How does a small helical protein hold on to a surface that mixes oily, polar and charged groups? Nonpolar side chains gain from being buried, while charges give up their water at a cost and need a partner in return. A site on a polymerase beta nucleotidyltransferase domain-containing protein from Cyanophyceae posed this problem for a 78-residue minibinder.

The target sequence: MAFSTHLLDARLARERKQNEQTRQQLLQETLDWLTANAQRYGISSGYLFGSVIEPNRFTQRSDVDLAVETHKTGNICGLMGALSAHLCRDVDCVPLDQCHFAAKIRDIGLIWTAKD

The starting binder: REAVERNLRAFQKQGLFNYRQWVAANGGRALITLREFFERNLDEYAPAFAELREDYGLTPDAAFPRVLDLLDEAHARL

Structure prediction before any mutation:
């Protein structure tokens, strides 16, 4: 038991470390991209939420979860597609004013603002 | 290409979100399909079709059938 547990534990630890490195890279890339590009889509601010902002919770199957404030004139579909293509990762983007858990997102989410 | 596919799937995700919102507001009654609902609300997606053309040269005429196929795929899983 102990011998097989050592090999399995080592593999799982490498996977967790690699997943956490990926999370940190995607988080930074997402913030940089939104800062530089979100205004092109008529979107000026919002939040990141979900596993991408939670240390050690992001996996190979995790999406990048994004919420946006100014969606009425904004091209949410275009932003979601362009960011997903840039990251090579699935992105879910929701308008905050149509989201029943918006208060939780504003409470625990990571705020972002596009530059003018 | 993968970038084009990810952009087309954004239409699927947004279309499904809007449809679910509409069905919920309509008492859970889905009297038309996701495809039909998308077709009735095309103006909302015009900027996104324009970006496909601008960024990838994919015209709305070429993209629209592929988006409809993705919407039918999503509807079948409802």
């Amino acid at each position: 038991m102990a011998f097989s547990t050592h090999l399995l534990d080592a593999r799982l630890a490498r996977e967790r470390k690699q997943n956490e490195q990926t999370r940190q890279q995607l988080l930074q890339e997402t913030l940089d991209w939104l800062t530089a590009n979100a205004q092109r889509y008529g979107i000026s601010s919002g939040y990141l939420f979900g596993s991408v902002i939670e240390p050690n919770r992001f996996t190979q199957r995790s999406d990048v979860d994004l919420a946006v404030e100014t969606h009425k004139t904004g091209n949410i579909c275009g932003l979601m597609g362009a960011l997903s293509a840039h990251l090579c990762r699935d992105v879910d983007c929701v308008p905050l004013d149509q989201c029943h858990f918006a208060a939780k997102i504003r409470d625990i989410g990571l705020i972002w603002t596009a530059k003018d | 290409r993968e970038a084009v596919e990810r952009n087309l799937r954004a239409f699927q995700k947004q279309g499904l979100f809007n449809y679910r919102q509409w069905v919920a507001a309509n008492g859970g009654r889905a009297l038309i399909t996701l495809r039909e609902f998308f077709e009735r609300n095309l103006d909302e997606y015009a900027p996104a079709f324009a970006e496909l053309r601008e960024d990838y040269g994919l015209t709305p005429d070429a993209a629209f059938p592929r988006v409809l196929d993705l919407l039918d795929e999503a509807h079948a899983r409802l």

All structures and outcomes described here were computed, and none was measured. Each trial made one substitution in the best design so far and was judged against it.

The first trial, Pro47→Ile, changed a residue in the binder's second helix that rested against target Asn75. The substitution was predicted to be strongly unfavorable for binding. The variant could not be placed reliably on the target, so its contacts were unknown. Proline restricts the backbone, and its compact ring may have set a local shape that branched isoleucine could not reproduce.

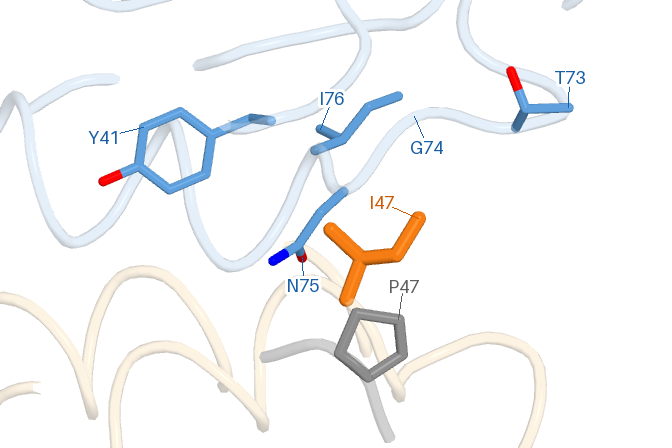
Pro47→Ile laid onto the earlier pose, with the old side chain gray, the new one orange and target residues, including Tyr41 and Asn75, blue. Throughout, dashed lines are the polar contacts of just the one model drawn; the description keeps to bonds found in a majority of the models.

Phe17→Glu replaced an aromatic ring on the binder's first helix that lay against target Val94, Pro95 and Gln98. After this change, the binder was expected to bind far more loosely. No dependable complex emerged. Valine and proline offer a nonpolar surface, which probably could not repay the cost of stripping water from a carboxylate.

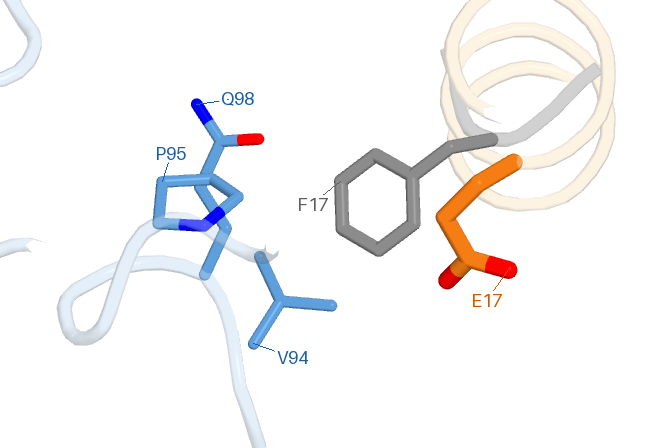
Phe17→Glu overlaid on the earlier pose beside target Val94, Pro95 and Gln98.

His75→Gln altered the binder's third helix, at a position with no steady target contact. The computed verdict was a badly impaired binder. Its placement on the target was uncertain, and no direct contact of the histidine explained the loss.

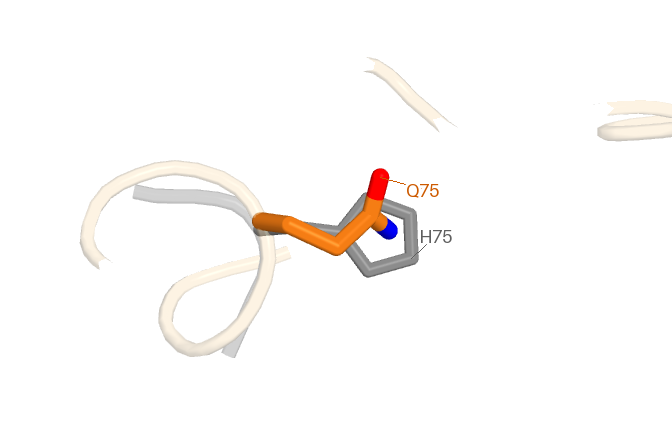
His75→Gln laid onto the earlier pose, with no target residue close enough to draw.

Ala48→Leu enlarged a second-helix residue whose methyl group touched target Cys77. The modelled effect was highly unfavorable. The variant had no convincing binding position, perhaps because the space beside the cysteine was too tight for leucine.

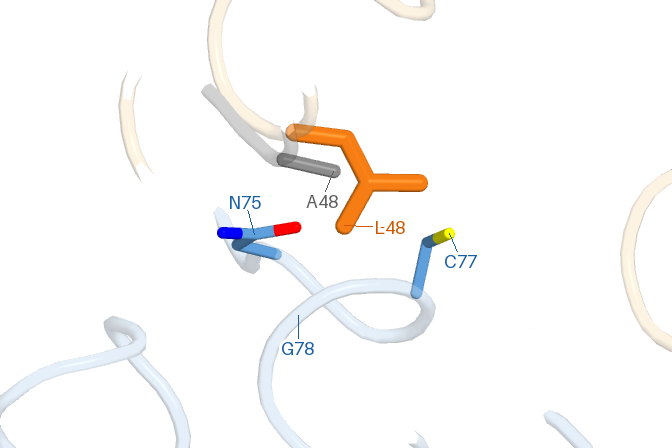
Ala48→Leu superimposed on the earlier pose near target Asn75, Cys77 and Gly78.

Phe64→Leu exchanged a ring for a smaller nonpolar group in the third helix, where the phenylalanine made no lasting contact with the target. Afterward the binder was predicted to bind more tightly, and Leu64 was carried forward. The leucine did not engage the target either, but binder Lys13 gained a salt bridge to target Asp63. A change in the binder's own packing may have adjusted how its binding face was presented.

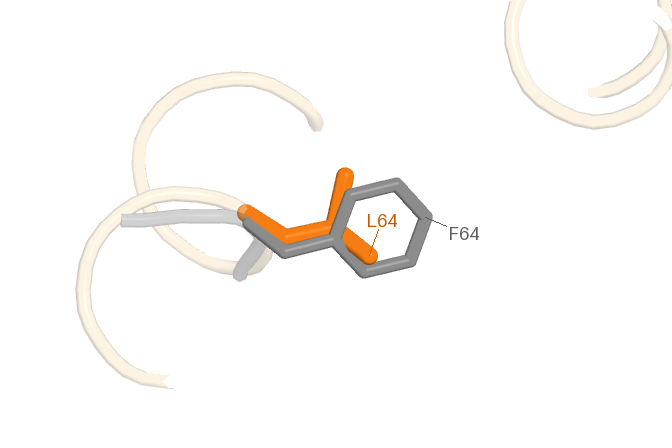
Phe64→Leu, with no target residue within drawing distance.

His75→Gln was then tried in the Leu64 design, where the histidine still lacked a steady target partner. The prediction this time was a roughly equivalent binder, and the substitution was not kept. Glutamine found no partner either. The contrast with its earlier result suggested that a substitution's effect can depend on the rest of the sequence.

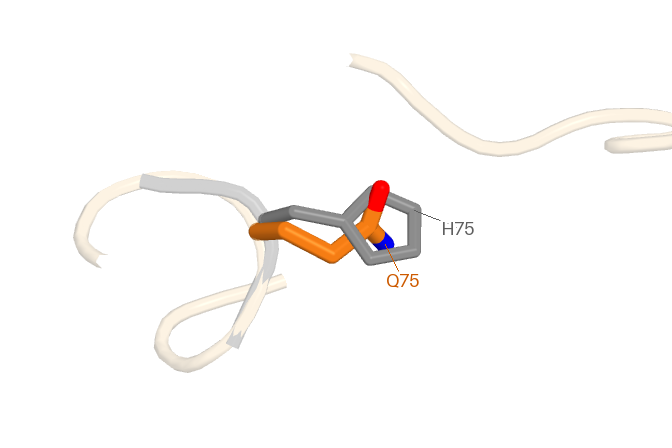
His75→Gln, with no target residue near enough to show.

Glu51→Asp shortened an acidic side chain in the second helix that formed a salt bridge with target Arg40 and leaned on target Tyr41. The change was computed to be favorable and joined Leu64 in the best design so far. Asp51 traded those contacts for a hydrogen bond to target Asn75, while binder Gln14 came to touch target Ile76. The shorter side chain may have let the helices settle better, and an exposed salt bridge is often worth little because water competes for both charges.

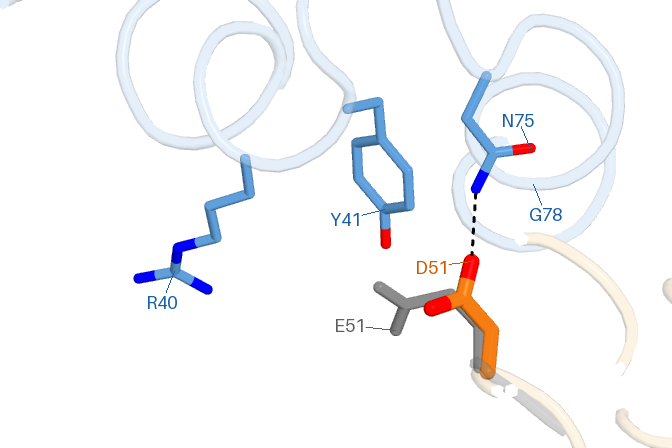
Glu51→Asp among target Arg40, Tyr41, Asn75 and Gly78.

Ala10→Met lengthened a first-helix residue that had nestled against target Cys77 and Met80. With methionine there, binding was expected to be much weaker. The binder could not be positioned with confidence. Although methionine matches these sulfur-bearing neighbors chemically, it probably needed more room than the closely approaching helices allowed.

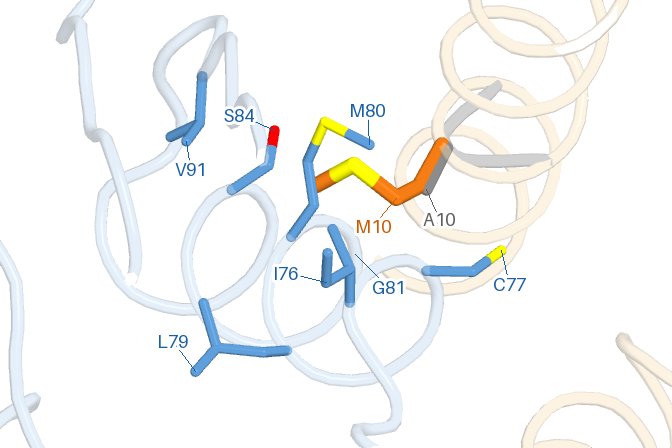
Ala10→Met laid onto the earlier pose near target Cys77, Met80, Gly81 and Ser84.

Phe17→Gln put a neutral amide in place of the ring that met target Val94, Pro95 and Gln98. The modelled result was a severely impaired binder, with no trustworthy arrangement on the target. Since glutamate had fared similarly, charge alone was an unlikely explanation. Both variants more plausibly suffered from losing a broad nonpolar face.

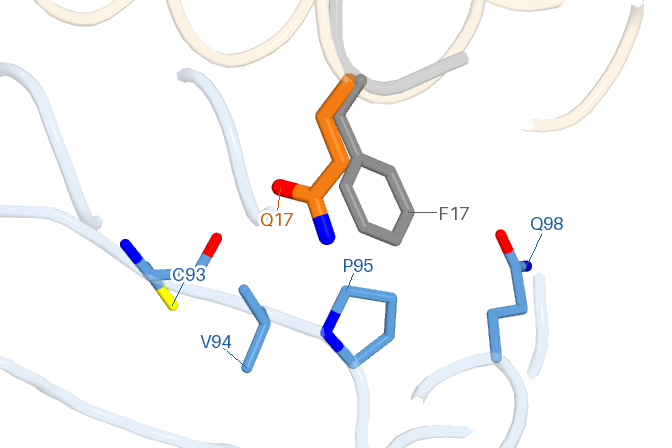
Phe17→Gln overlaid on the earlier pose by target Cys93, Val94, Pro95 and Gln98.

Arg1→Ser removed a long, positively charged side chain from the binder's N-terminal loop, where it had no regular contact with the target. The predicted effect was favorable, so Ser1 was kept alongside Asp51 and Leu64. Serine made no steady contact, and binder Gln14 lost its touch on target Ile76. The contacts did not account for the gain.

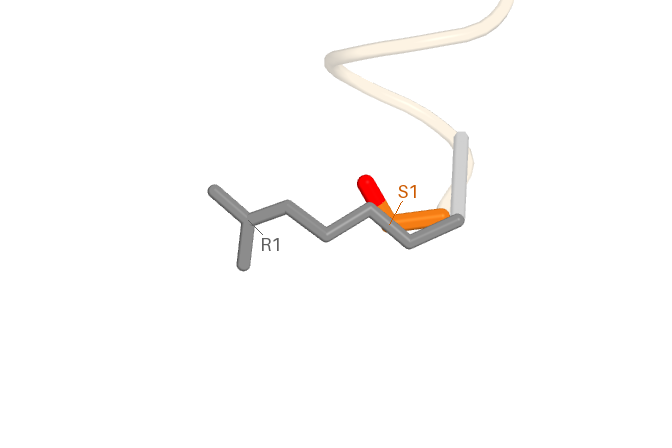
Arg1→Ser, with no target residue close enough to appear.

Ala48→Leu came up again in this updated design, with the alanine still against target Cys77. Following the substitution, the binder was predicted to hold on far more loosely. Once more there was no reliable complex, which strengthened the inference that this position had little room to spare.

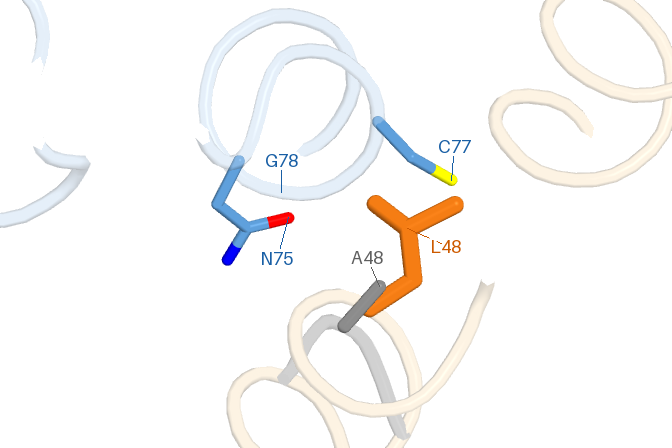
Ala48→Leu laid onto the earlier pose beside target Asn75, Cys77 and Gly78.

Phe11→Leu trimmed a first-helix side chain that also pressed on target Cys77. The calculation returned a greatly impaired binder. Leucine still reached the cysteine, but binder Ala48 no longer did. The larger ring may have supported the arrangement of both helices around this residue, a job for which nonpolar character alone was not enough.

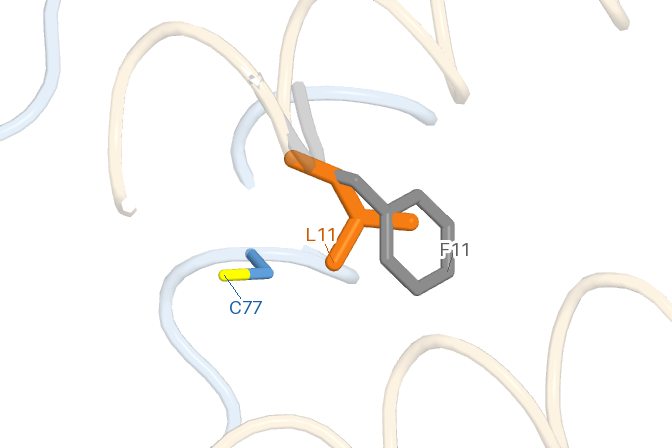
Phe11→Leu next to target Cys77.

Ala3→Trp placed a bulky ring system early in the first helix, where alanine only grazed target Ala85. The substitution was predicted to be unfavorable. Tryptophan made fuller contact with that target alanine, and binder Gln14 regained target Ile76, so lost contacts were not the explanation. Possibly such a small partner left much of the ring awkwardly exposed.

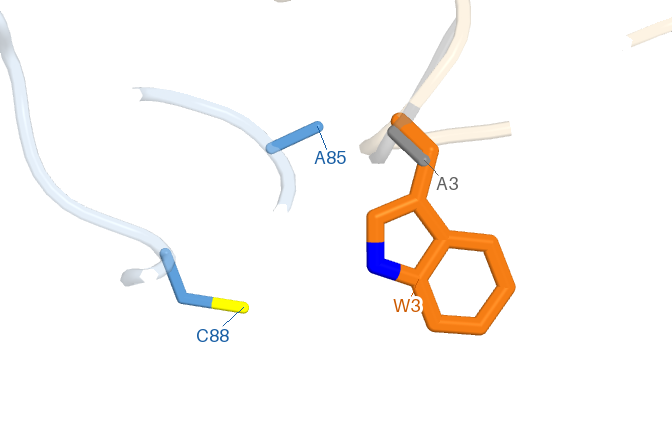
Ala3→Trp near target Ala85 and Cys88.

Asp51→Tyr replaced the aspartate that hydrogen-bonded to target Asn75. After the exchange, the binder was expected to bind about as before, and Asp51 stayed. Tyrosine hydrogen-bonded to the backbone of target Arg40 and lay against target Arg40, Tyr41 and Gly78. Elsewhere, binder Asn18 hydrogen-bonded to target Thr73, and binder Glu44 touched that threonine and formed a backbone-to-backbone hydrogen bond with target Gly74. Binder Pro47, however, parted from target Asn75. The new interactions may simply have balanced those surrendered at that asparagine.

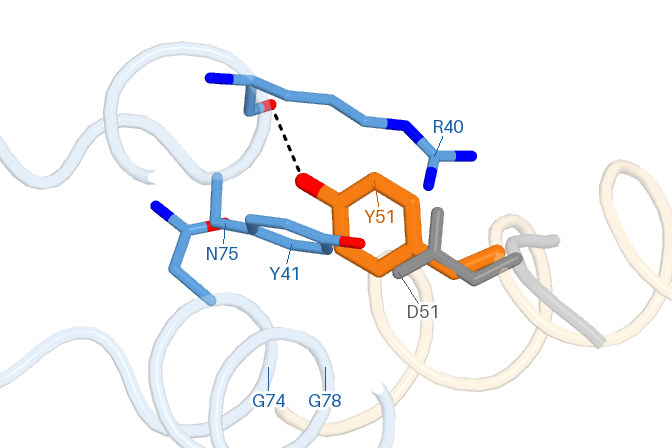
Asp51→Tyr among target Arg40, Tyr41, Gly74, Asn75 and Gly78.

Arg6→Ser cut back a first-helix side chain that stretched across target Ser84, Ala85, Cys88 and Arg89. It had also hydrogen-bonded to the target's Ser84 and Arg89 backbone and formed a salt bridge with target Asp90. The computed verdict was an impaired binder. The new serine retained only packing against target Ser84 and Ala85, presumably because it lacked both the length to reach the loop beyond and the charge to pair with its aspartate.

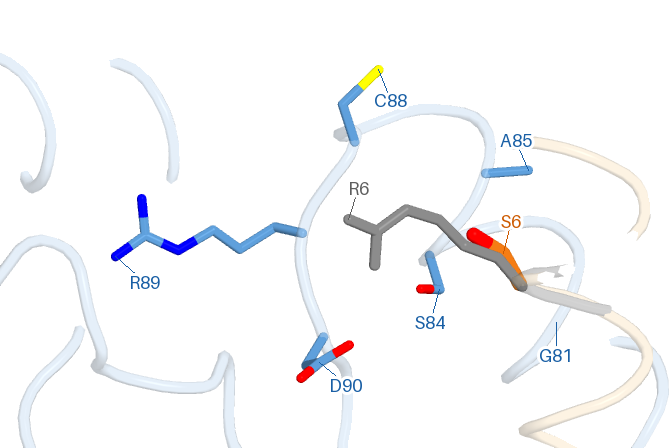
Arg6→Ser facing target Ser84, Ala85, Cys88, Arg89 and Asp90.

Glu2→Asn removed a negative charge from the start of the first helix, where glutamate just brushed target Cys88. Essentially no effect on binding was predicted, and Glu2 remained. Asparagine made no persistent contact, suggesting that the glancing touch had contributed little.

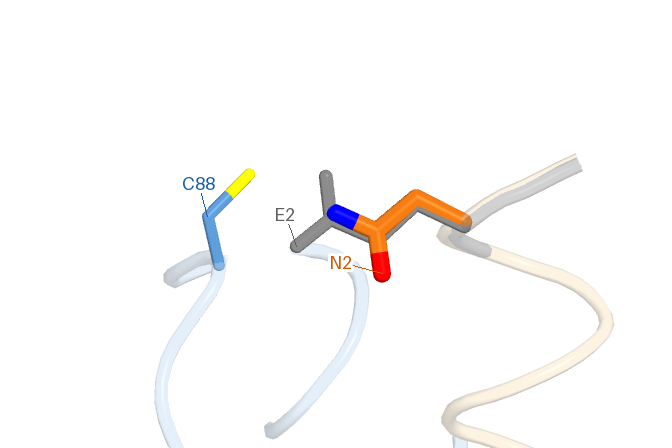
Glu2→Asn near target Cys88.

Lys13→Thr changed a first-helix residue that lay along target Met80, hydrogen-bonded to the backbone of target Val91 and formed a salt bridge with target Asp92. With threonine in place, the binder was expected to bind much more weakly. No credible bound position was found. Lysine offers a nonpolar stalk with a charged tip, and short, branched threonine probably replaced neither, while also being less suited to a helix.

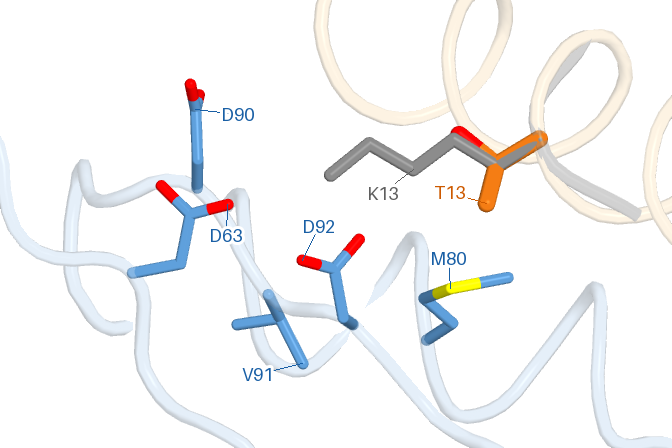
Lys13→Thr superimposed on the earlier pose near target Asp63, Met80, Val91 and Asp92.

His75→Gln was revisited with Ser1, Asp51 and Leu64 all present, the histidine again having no stable contact with the target. The modelled outcome was a comparable binder, and His75 was retained. Glutamine stayed unengaged, although binder Gln14 touched target Ile76 again. That contact had now appeared in better, worse and equivalent variants, making it a poor guide to the outcome.

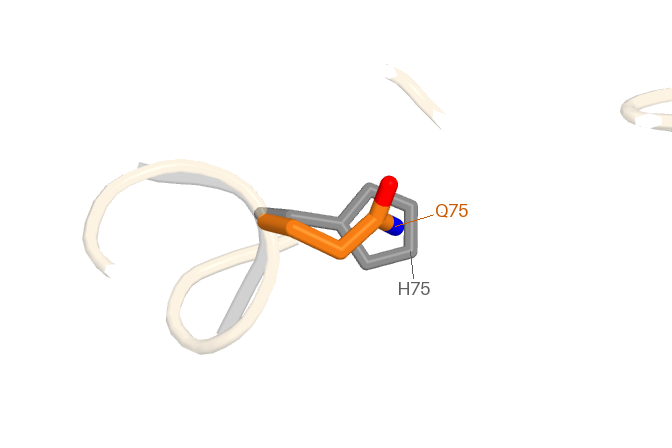
His75→Gln, with no target residue in drawing range.

Asn7→Phe introduced a ring where the first helix sat against target Gly81. The substitution was computed to be very unfavorable. Phenylalanine made no steady target contact. Binder Arg6 lost its hydrogen bonds to target Ser84 and the Arg89 backbone, and binder Lys13 lost its bond to the target's Val91 backbone, though it gained packing against target Asp92. Glycine lets a neighboring helix come very close, so the added bulk probably shifted the binder out of alignment.

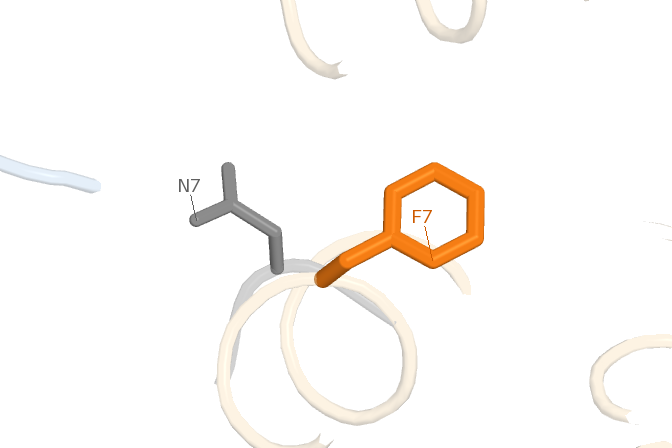
Asn7→Phe with the old binder laid onto the new pose and no target residue close enough to draw.

The best design overall combined Arg1→Ser, Glu51→Asp and Phe64→Leu. It was predicted to bind far better than the starting design, and its interface was modelled with confidence.

Its sequence: SEAVERNLRAFQKQGLFNYRQWVAANGGRALITLREFFERNLDEYAPAFADLREDYGLTPDAALPRVLDLLDEAHARL

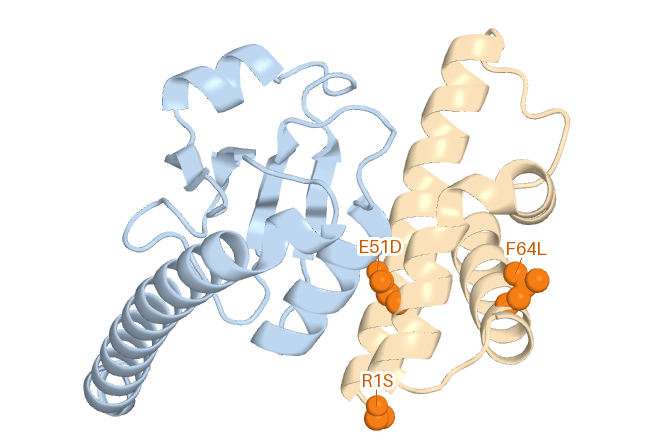
The whole final complex, with the target pale blue, the binder pale orange and the side chains that differ from the start as orange spheres.

For this target, the predictions favored a first helix with long, positive side chains at positions 6 and 13, where arginine and lysine reached target Asp90 and Asp92, respectively. They favored aromatic rings at 11, against target Cys77, and at 17, against target Pro95 and Gln98. Compact binder residues suited the close approaches: Asn7 at target Gly81, Ala10 at Met80, Pro47 at Asn75 and Ala48 at Cys77. Binder position 51 was more adaptable, with aspartate preferred to glutamate and tyrosine about as good as aspartate. Ser1 and Leu64 helped without steady target contacts of their own.

The changes to avoid, by the same predictions, were added bulk at binder positions 3, 7, 10 and 48, isoleucine at 47, leucine at 11, polar replacements at 17, and short, neutral side chains at 6 and 13.